The target was a DUF4258 domain-containing protein from Rhodothermales.

Target sequence: MTAARPTLTVDRVHYPKASGRYRMSKHAEQQMYARSLSGTEVRRGLRFGRVVFARGAAHFVLGRNEVDRYEAVRPGDNGLQLVVSALSDGTIVTLYRNREDLPRA

Starting minibinder sequence: MSKNESKKESEEDFEEYSDNLVVAIPFAKSMIKKGGSKGILEEIESMNSKLQELIKNYPEFAKKEPKKVAKLKRLLKELQ

The two are predicted to dock like this:
């Protein structure tokens, strides 16, 4: 019996930039385990992260500005980056932490 | 896990890793060009290593999708 891939469902009311059902790719799930990241941190990235579009993919970033702006974003979230295939019903391709300052706009 | 179940799971992995790389490589090229983080390169290297292992063990997966494999080879070359 093959285990189903994990999914993350987000609604439009609480997640202004991403919606629907996101599949957690096997690679992204392995990175969560390796880096001690949880679904809660991923949800914060999708909810509060700034979005950078490039070449048909979206990049959600939690940086210093987001930590300062949102009480719900914890200091430890600084540097979280998510690469997703779409803003609706996509796949979380990978994720990682980057502590360097990120481009603003 | 039987050999047939392992091959089916490996074929799913091949599709997922190849689809992930098709998304991630062009994105990484754009981010690096703009002075962004190098962390995405480590992710791409990891995913590609697993994809190459799958192709080595199951060459038929790549033969079913020759255009996708050729595209990935080109994208990886351009990233370097």

All structures and outcomes described here were predicted by a structural model and have not been verified by experiment.

The first variant carried p.Glu43His, in the binder's second helix, and scored far below the starting design, which remained the baseline. Glu43 had formed a salt bridge with target Arg35 and hydrogen bonds with target His27 and Thr94. Histidine lacks the negative charge that complements arginine, which may explain why the model could no longer place the binder reliably.

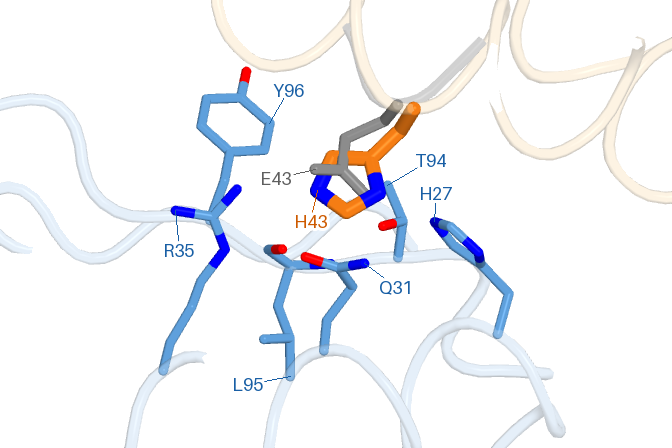
The p.Glu43His variant overlaid on the baseline pose, with the old side chain gray, the new one orange and target residues, including His27, Arg35 and Thr94, blue. Only one of the repeated predictions is pictured each time, with dashes for its possible hydrogen bonds; some don't hold up in repeat predictions, and the text doesn't count them.

In the first helix, p.Glu16Lys made the binder much less likely to bind, by the model. Glu16 had paired with target Arg5 and accepted a hydrogen bond from the backbone of target Lys26. No dependable pose emerged, probably because lysine can fill neither role and brings positive charge to an already positive patch.

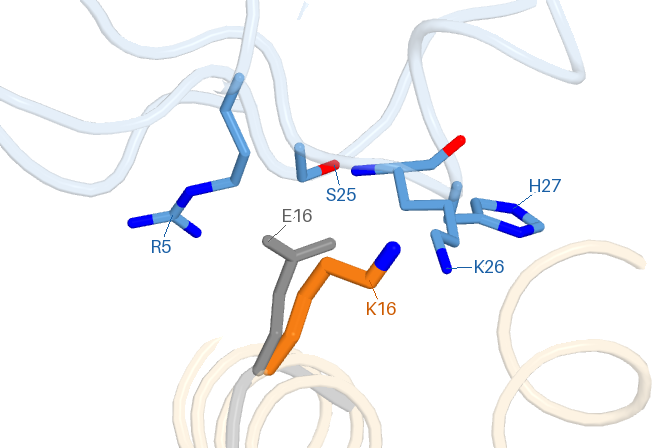
The p.Glu16Lys variant overlaid on the baseline pose, near target Arg5 and Lys26.

Further along that helix, p.Met31Pro scored far below the baseline. Met31 had only grazed target Val52, so lost contact hardly explained why the binding mode became uncertain. Proline cannot donate a backbone hydrogen bond and may have distorted the helix.

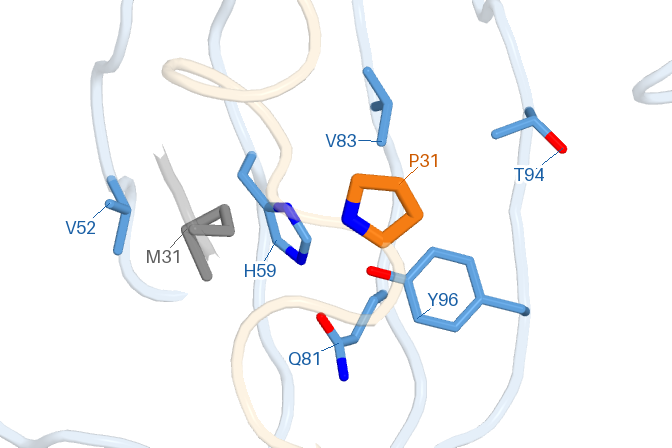
The p.Met31Pro variant overlaid on the baseline pose, near target Val52 and His59.

With p.Ser46Pro, predicted binding became far less likely. Ser46 had made only glancing contact with target His27, yet the variant found no convincing placement. A proline inside the second helix plausibly disturbed the neighboring binder residues Glu43 and Met47.

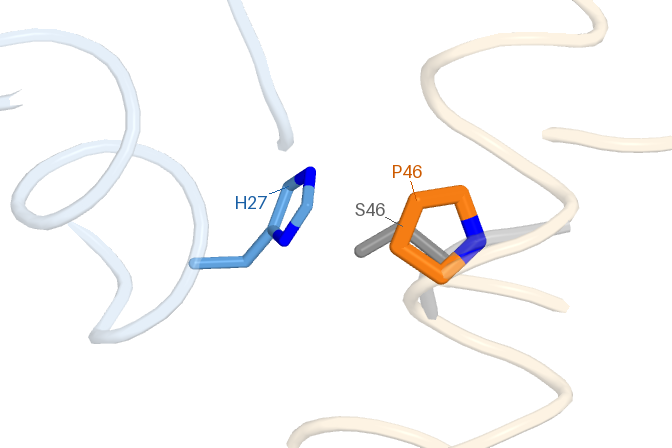
The p.Ser46Pro variant overlaid on the baseline pose, beside target His27.

The mutation p.Gly39Pro, near the beginning of the second helix, scored far above the baseline and was carried forward. Where glycine had scarcely reached target Tyr96, the proline ring rested against both Tyr96 and Asn98, and the backbone of binder Gly36 gained a hydrogen bond to target Asp101. Proline is well tolerated in a helix's first turn, so here it probably added contact surface and rigidity at little structural cost.

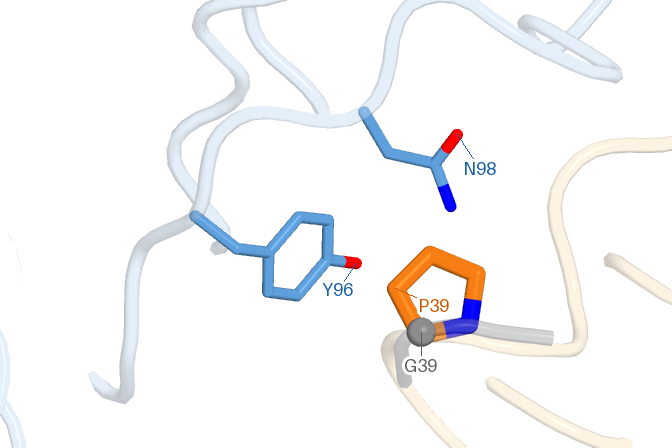
The p.Gly39Pro site with target Tyr96 and Asn98.

A variant combining p.Val23Gln, p.Ala24Tyr and p.Gly35Tyr was much less likely to bind, by the model. In the first helix, Val23 had lain against target Ser85 and Ala24 had lacked a steady partner, while Gly35 in the following loop had brushed target Asp101 and Pro103. The larger side chains may have caused crowding, but without a reliable pose the cause stayed unresolved.

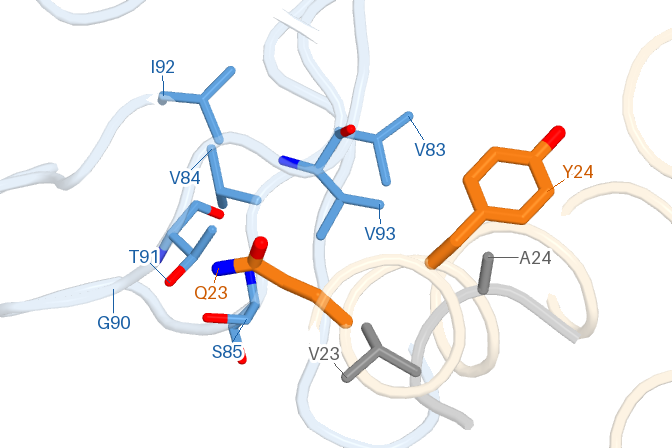
Mutations p.Val23Gln and p.Ala24Tyr overlaid on the baseline pose, near target Ser85 and Val93.

Together, p.Phe27Ser, p.Lys34Arg and p.Ile40Leu scored above the baseline, and all three were retained alongside Pro39. In the first helix, Phe27 had covered a target patch including Ala54, His59 and Val83; the smaller serine hydrogen-bonded to His59 and the Ala54 backbone. Leu40, in the second helix, kept isoleucine's contact with target Val83 and added Tyr96, while binder Met31 shifted from target Val52 to Ala54. Arg34 lost the backbone hydrogen bond that lysine had made with target Arg104. The new polar bonds or the extra packing could have helped, but no mutation could be credited individually.

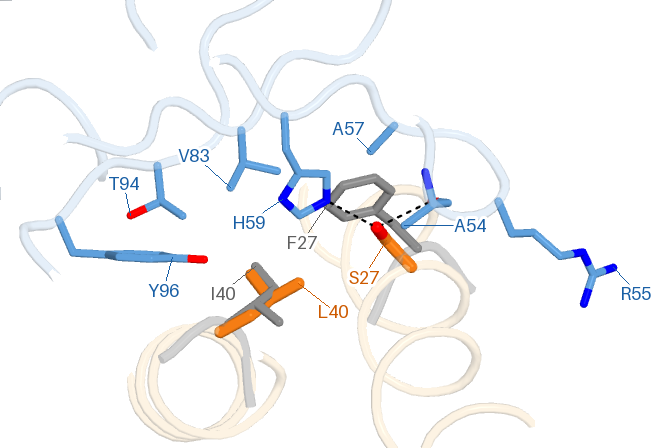
Mutations p.Phe27Ser and p.Ile40Leu with target Ala54, His59, Val83 and Tyr96.

The first-helix mutation p.Asn20Leu left the predicted likelihood of binding about the same and was not adopted. Leucine preserved the contact with target Val93 and also reached Ser25. Elsewhere, gains such as a salt bridge from binder Glu16 to target Arg23 came with the loss of packing between binder Met47 and target Val93, and the changes may have offset one another.

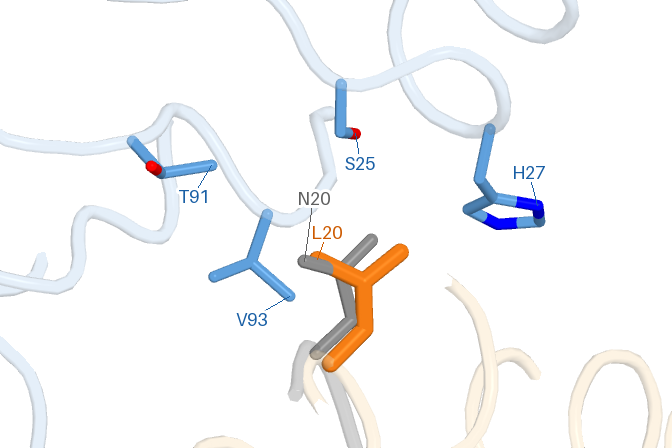
The p.Asn20Leu site with target Ser25 and Val93.

The combination of p.Lys8Glu, p.Glu43Asp and p.Ile44Val scored roughly level with the baseline, which was kept. Binder positions 8 and 44 had no consistent target contact before or after. Asp43 retained the salt bridge to target Arg35 and the hydrogen bond to Thr94, though not the one to His27, suggesting that a shorter acid could do the essential work.

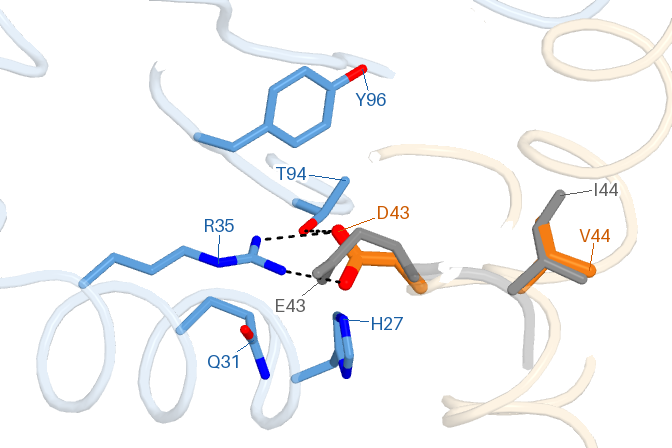
Mutations p.Glu43Asp and p.Ile44Val with target His27, Arg35 and Thr94.

Introducing p.Glu16Asp, p.Pro39Leu and p.Ser46Asp made binding far less likely in the model. Asp16 still bonded to the backbone of target Lys26 but lost the Arg5 salt bridge, perhaps for lack of reach. Leu39 touched the same target residues as proline, although the bond from binder Gly36 to target Asp101 disappeared, and Asp46 remained peripheral. Either loss could have mattered, but the effects were not separable.

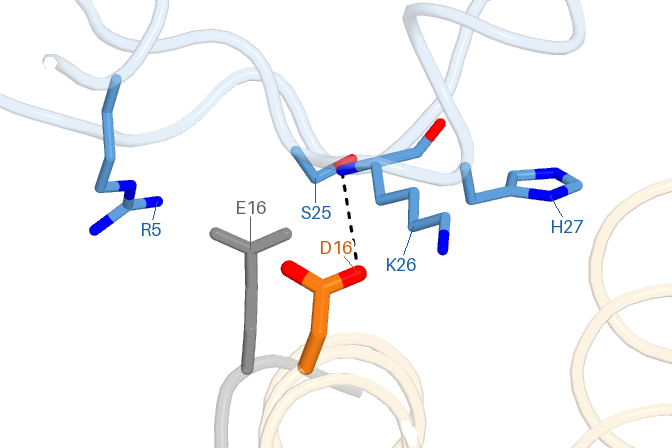
The p.Glu16Asp site with target Arg5 and Lys26.

The variant with p.Met1Phe, p.Tyr17Asp and p.Pro26Ala fell far below the baseline. Met1 had made no steady contact, whereas in the first helix Tyr17 had engaged target His27 and Gln30, and Pro26 had leaned on target Arg55. Shrinking these two side chains plausibly removed useful surface, although the resulting pose was too uncertain to interpret.

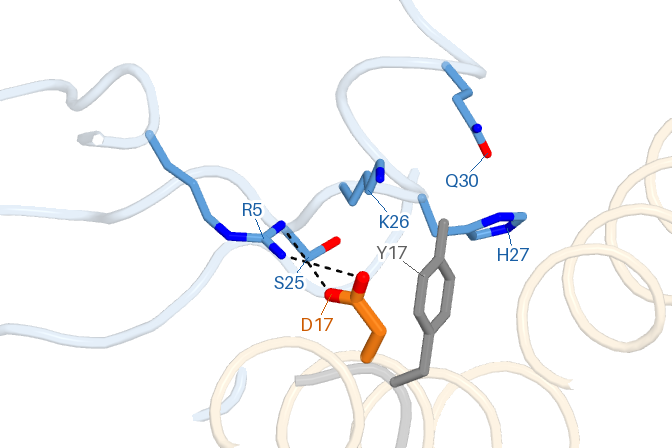
The p.Tyr17Asp site with target His27 and Gln30.

On its own, p.Glu43Asp was about as likely to bind as the baseline, by the model, and glutamate stayed. Aspartate kept the salt bridge to target Arg35 and the hydrogen bonds to His27 and Thr94, while giving up packing against Gln31 and Tyr96. The carboxylate therefore seemed more important than the length of the side chain.

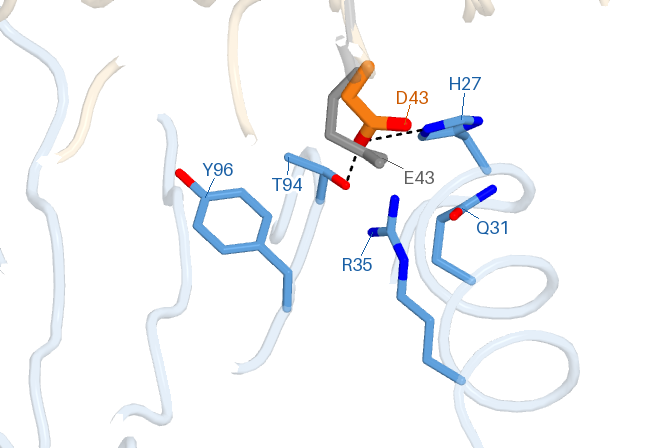
The p.Glu43Asp site with target His27, Arg35 and Thr94.

At the same position, p.Glu43Tyr scored below the baseline. The ring lay against target His27, Val93 and Thr94, but the salt bridge and hydrogen bonds were gone, and binder Tyr17 lost its hold on target His27 and Gln30. Aromatic packing apparently could not replace the acid's polar interactions.

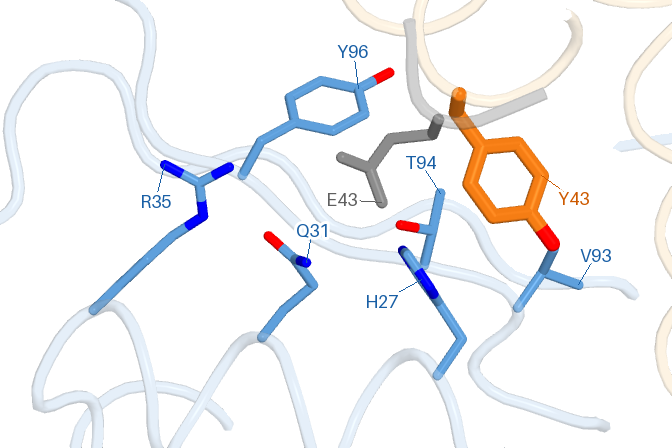
The p.Glu43Tyr site with target His27, Arg35, Val93 and Thr94.

The model rated p.Ser27Asp much less likely to bind. Aspartate kept a hydrogen bond to target His59 and exchanged the bond to the Ala54 backbone for bonds to the backbone of Arg55, Gly56 and Ala57, while binder Met31 lost contact with target Ala54. These contacts did not explain so large a drop; the cost of stripping water from a charged group was one possibility.

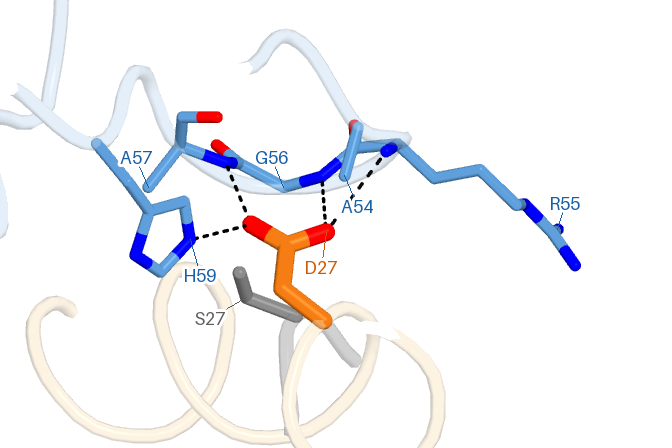
The p.Ser27Asp site with target Ala54, Arg55, Gly56, Ala57 and His59.

Combining p.Gly35Lys, p.Glu43Trp and p.Met47Phe gave a variant that scored far below the baseline. It had no trustworthy pose. The acid facing target Arg35 was removed, and a rigid ring replaced the flexible Met47 that had fitted against target His27 and Val93. Losing the acid was a likely contributor, given the single mutations at binder position 43.

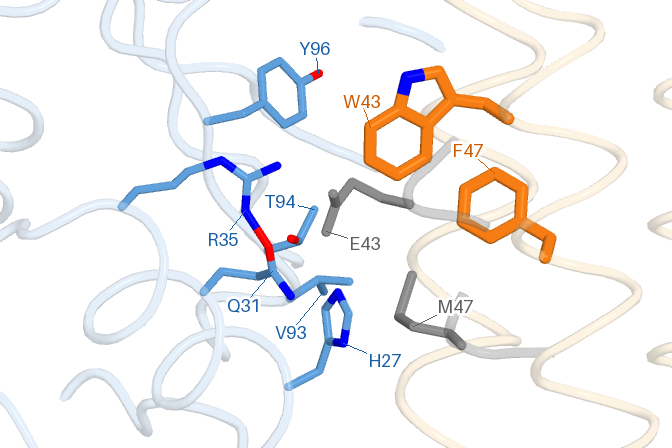
Mutations p.Glu43Trp and p.Met47Phe overlaid on the baseline pose, near target His27, Arg35 and Val93.

With p.Glu12Asp, p.Tyr17Asn and p.Ser27Leu, all in the first helix, the design was predicted less likely to bind. Asp12 lost a marginal contact with target Ala3, and Asn17 reproduced neither tyrosine's packing against target His27 nor its hydrogen bond to Gln30. Leu27 traded serine's hydrogen bonds for nonpolar contacts with target Phe53 and Val83. Each mutation's share of the decline remained unknown.

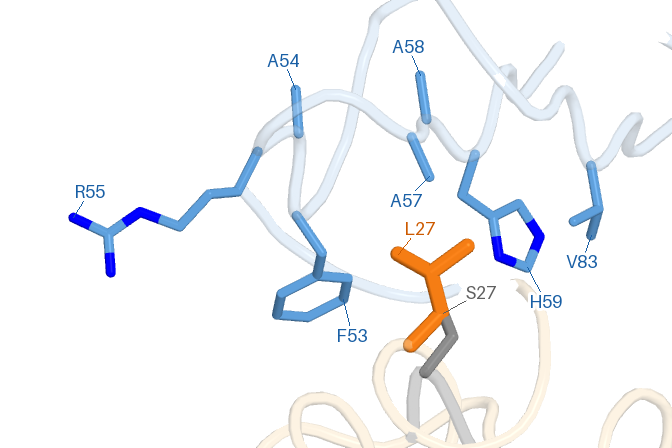
The p.Ser27Leu site with target Phe53, Ala54, His59 and Val83.

A variant bearing p.Glu16Asp, p.Asn20Arg and p.Lys50Gln scored far below the baseline. The model could not position it with confidence. Lys50 had no stable partner in the baseline, so suspicion fell on the shortened acid facing target Arg5 and the bulky arginine introduced beside target Val93, though neither was tested alone.

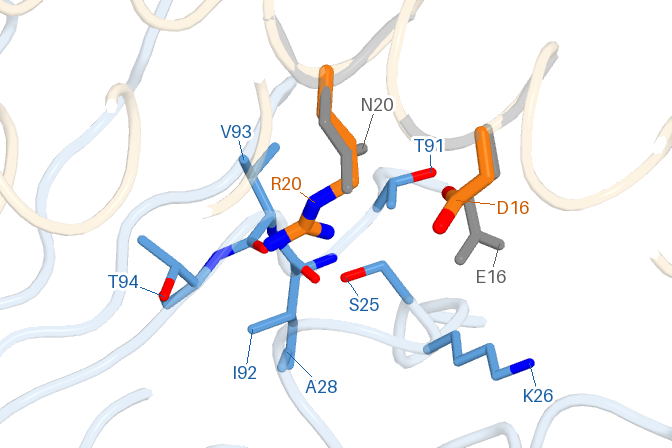
Mutations p.Asn20Arg and p.Glu16Asp overlaid on the baseline pose, near target Ser25, Lys26 and Val93.

In the loop between the first two helices, p.Gly35Asn lowered the predicted likelihood of binding. A faint contact with target Asp101 gave way to an equally faint one with Leu102, while binder Val23, Ser27 and Met31 lost packing against target Val93, Ala54 and Pro103, respectively. Glycine's conformational freedom may have helped the loop seat the first helix.

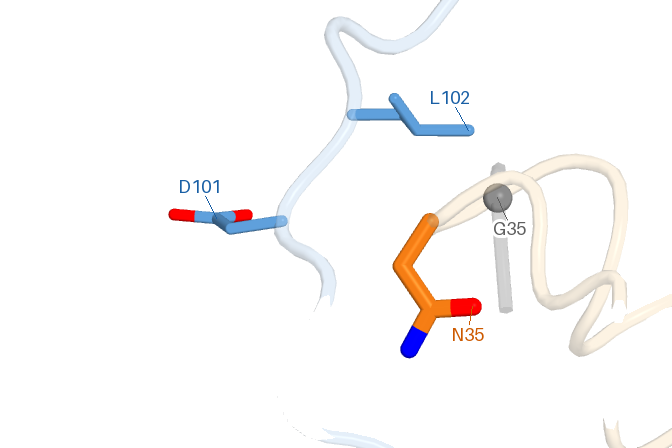
The p.Gly35Asn site with target Asp101 and Leu102.

The mutations p.Glu16Thr, p.Val23Phe and p.Glu43Phe jointly scored far below the baseline. They removed the acids that had paired with target Arg5 and Arg35 and enlarged the side chain beside target Ser85 and Val93. No credible pose remained, consistent with the earlier effects of replacing either acid with a nonacidic residue.

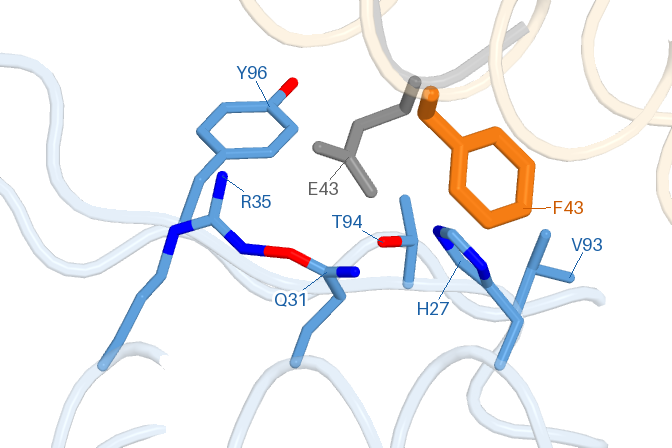
Mutation p.Glu43Phe overlaid on the baseline pose, near target His27, Arg35 and Thr94.

The best design overall carried p.Phe27Ser, p.Lys34Arg, p.Gly39Pro and p.Ile40Leu. It scored far above the starting design, and its interface was predicted with confidence.

Final minibinder sequence: MSKNESKKESEEDFEEYSDNLVVAIPSAKSMIKRGGSKPLLEEIESMNSKLQELIKNYPEFAKKEPKKVAKLKRLLKELQ

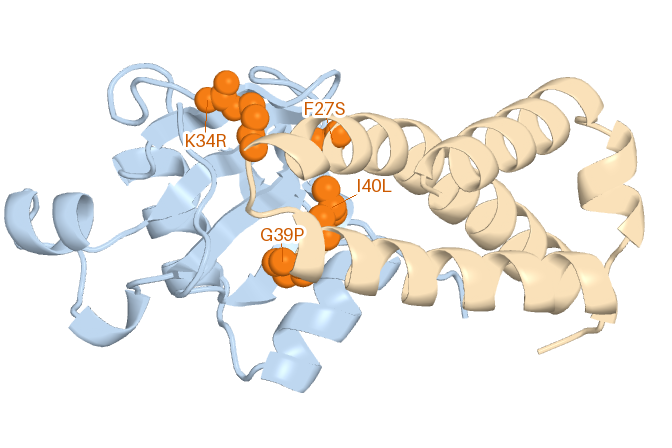
The whole final complex, with the target pale blue, the binder pale orange and side chains that differ from the start shown as orange spheres.

The predictions favored a binder with an acidic anchor on each of two helices. At position 16 they favored glutamate, which reached both target Arg5 and the Lys26 backbone, with binder Asp13 pairing with the Lys26 side chain. At position 43, either glutamate or aspartate served against target Arg35, His27 and Thr94. Proline at binder position 39, against target Tyr96 and Asn98, gave the clearest individual gain.

Around these anchors, the favored binder had an aromatic Tyr17 against target His27, a compact Val23 and flexible Met47 against target Val93, and a hydrophobic Leu40 against target Val83 and Tyr96. A small, neutral Ser27 bonded to target Ala54 and His59. Support for these choices came mostly from combined mutations and was less direct. The predictions disfavored nonacidic residues at either anchor, aspartate at position 27, replacement of the loop residue Gly35, and proline within the helices at positions 31 and 46.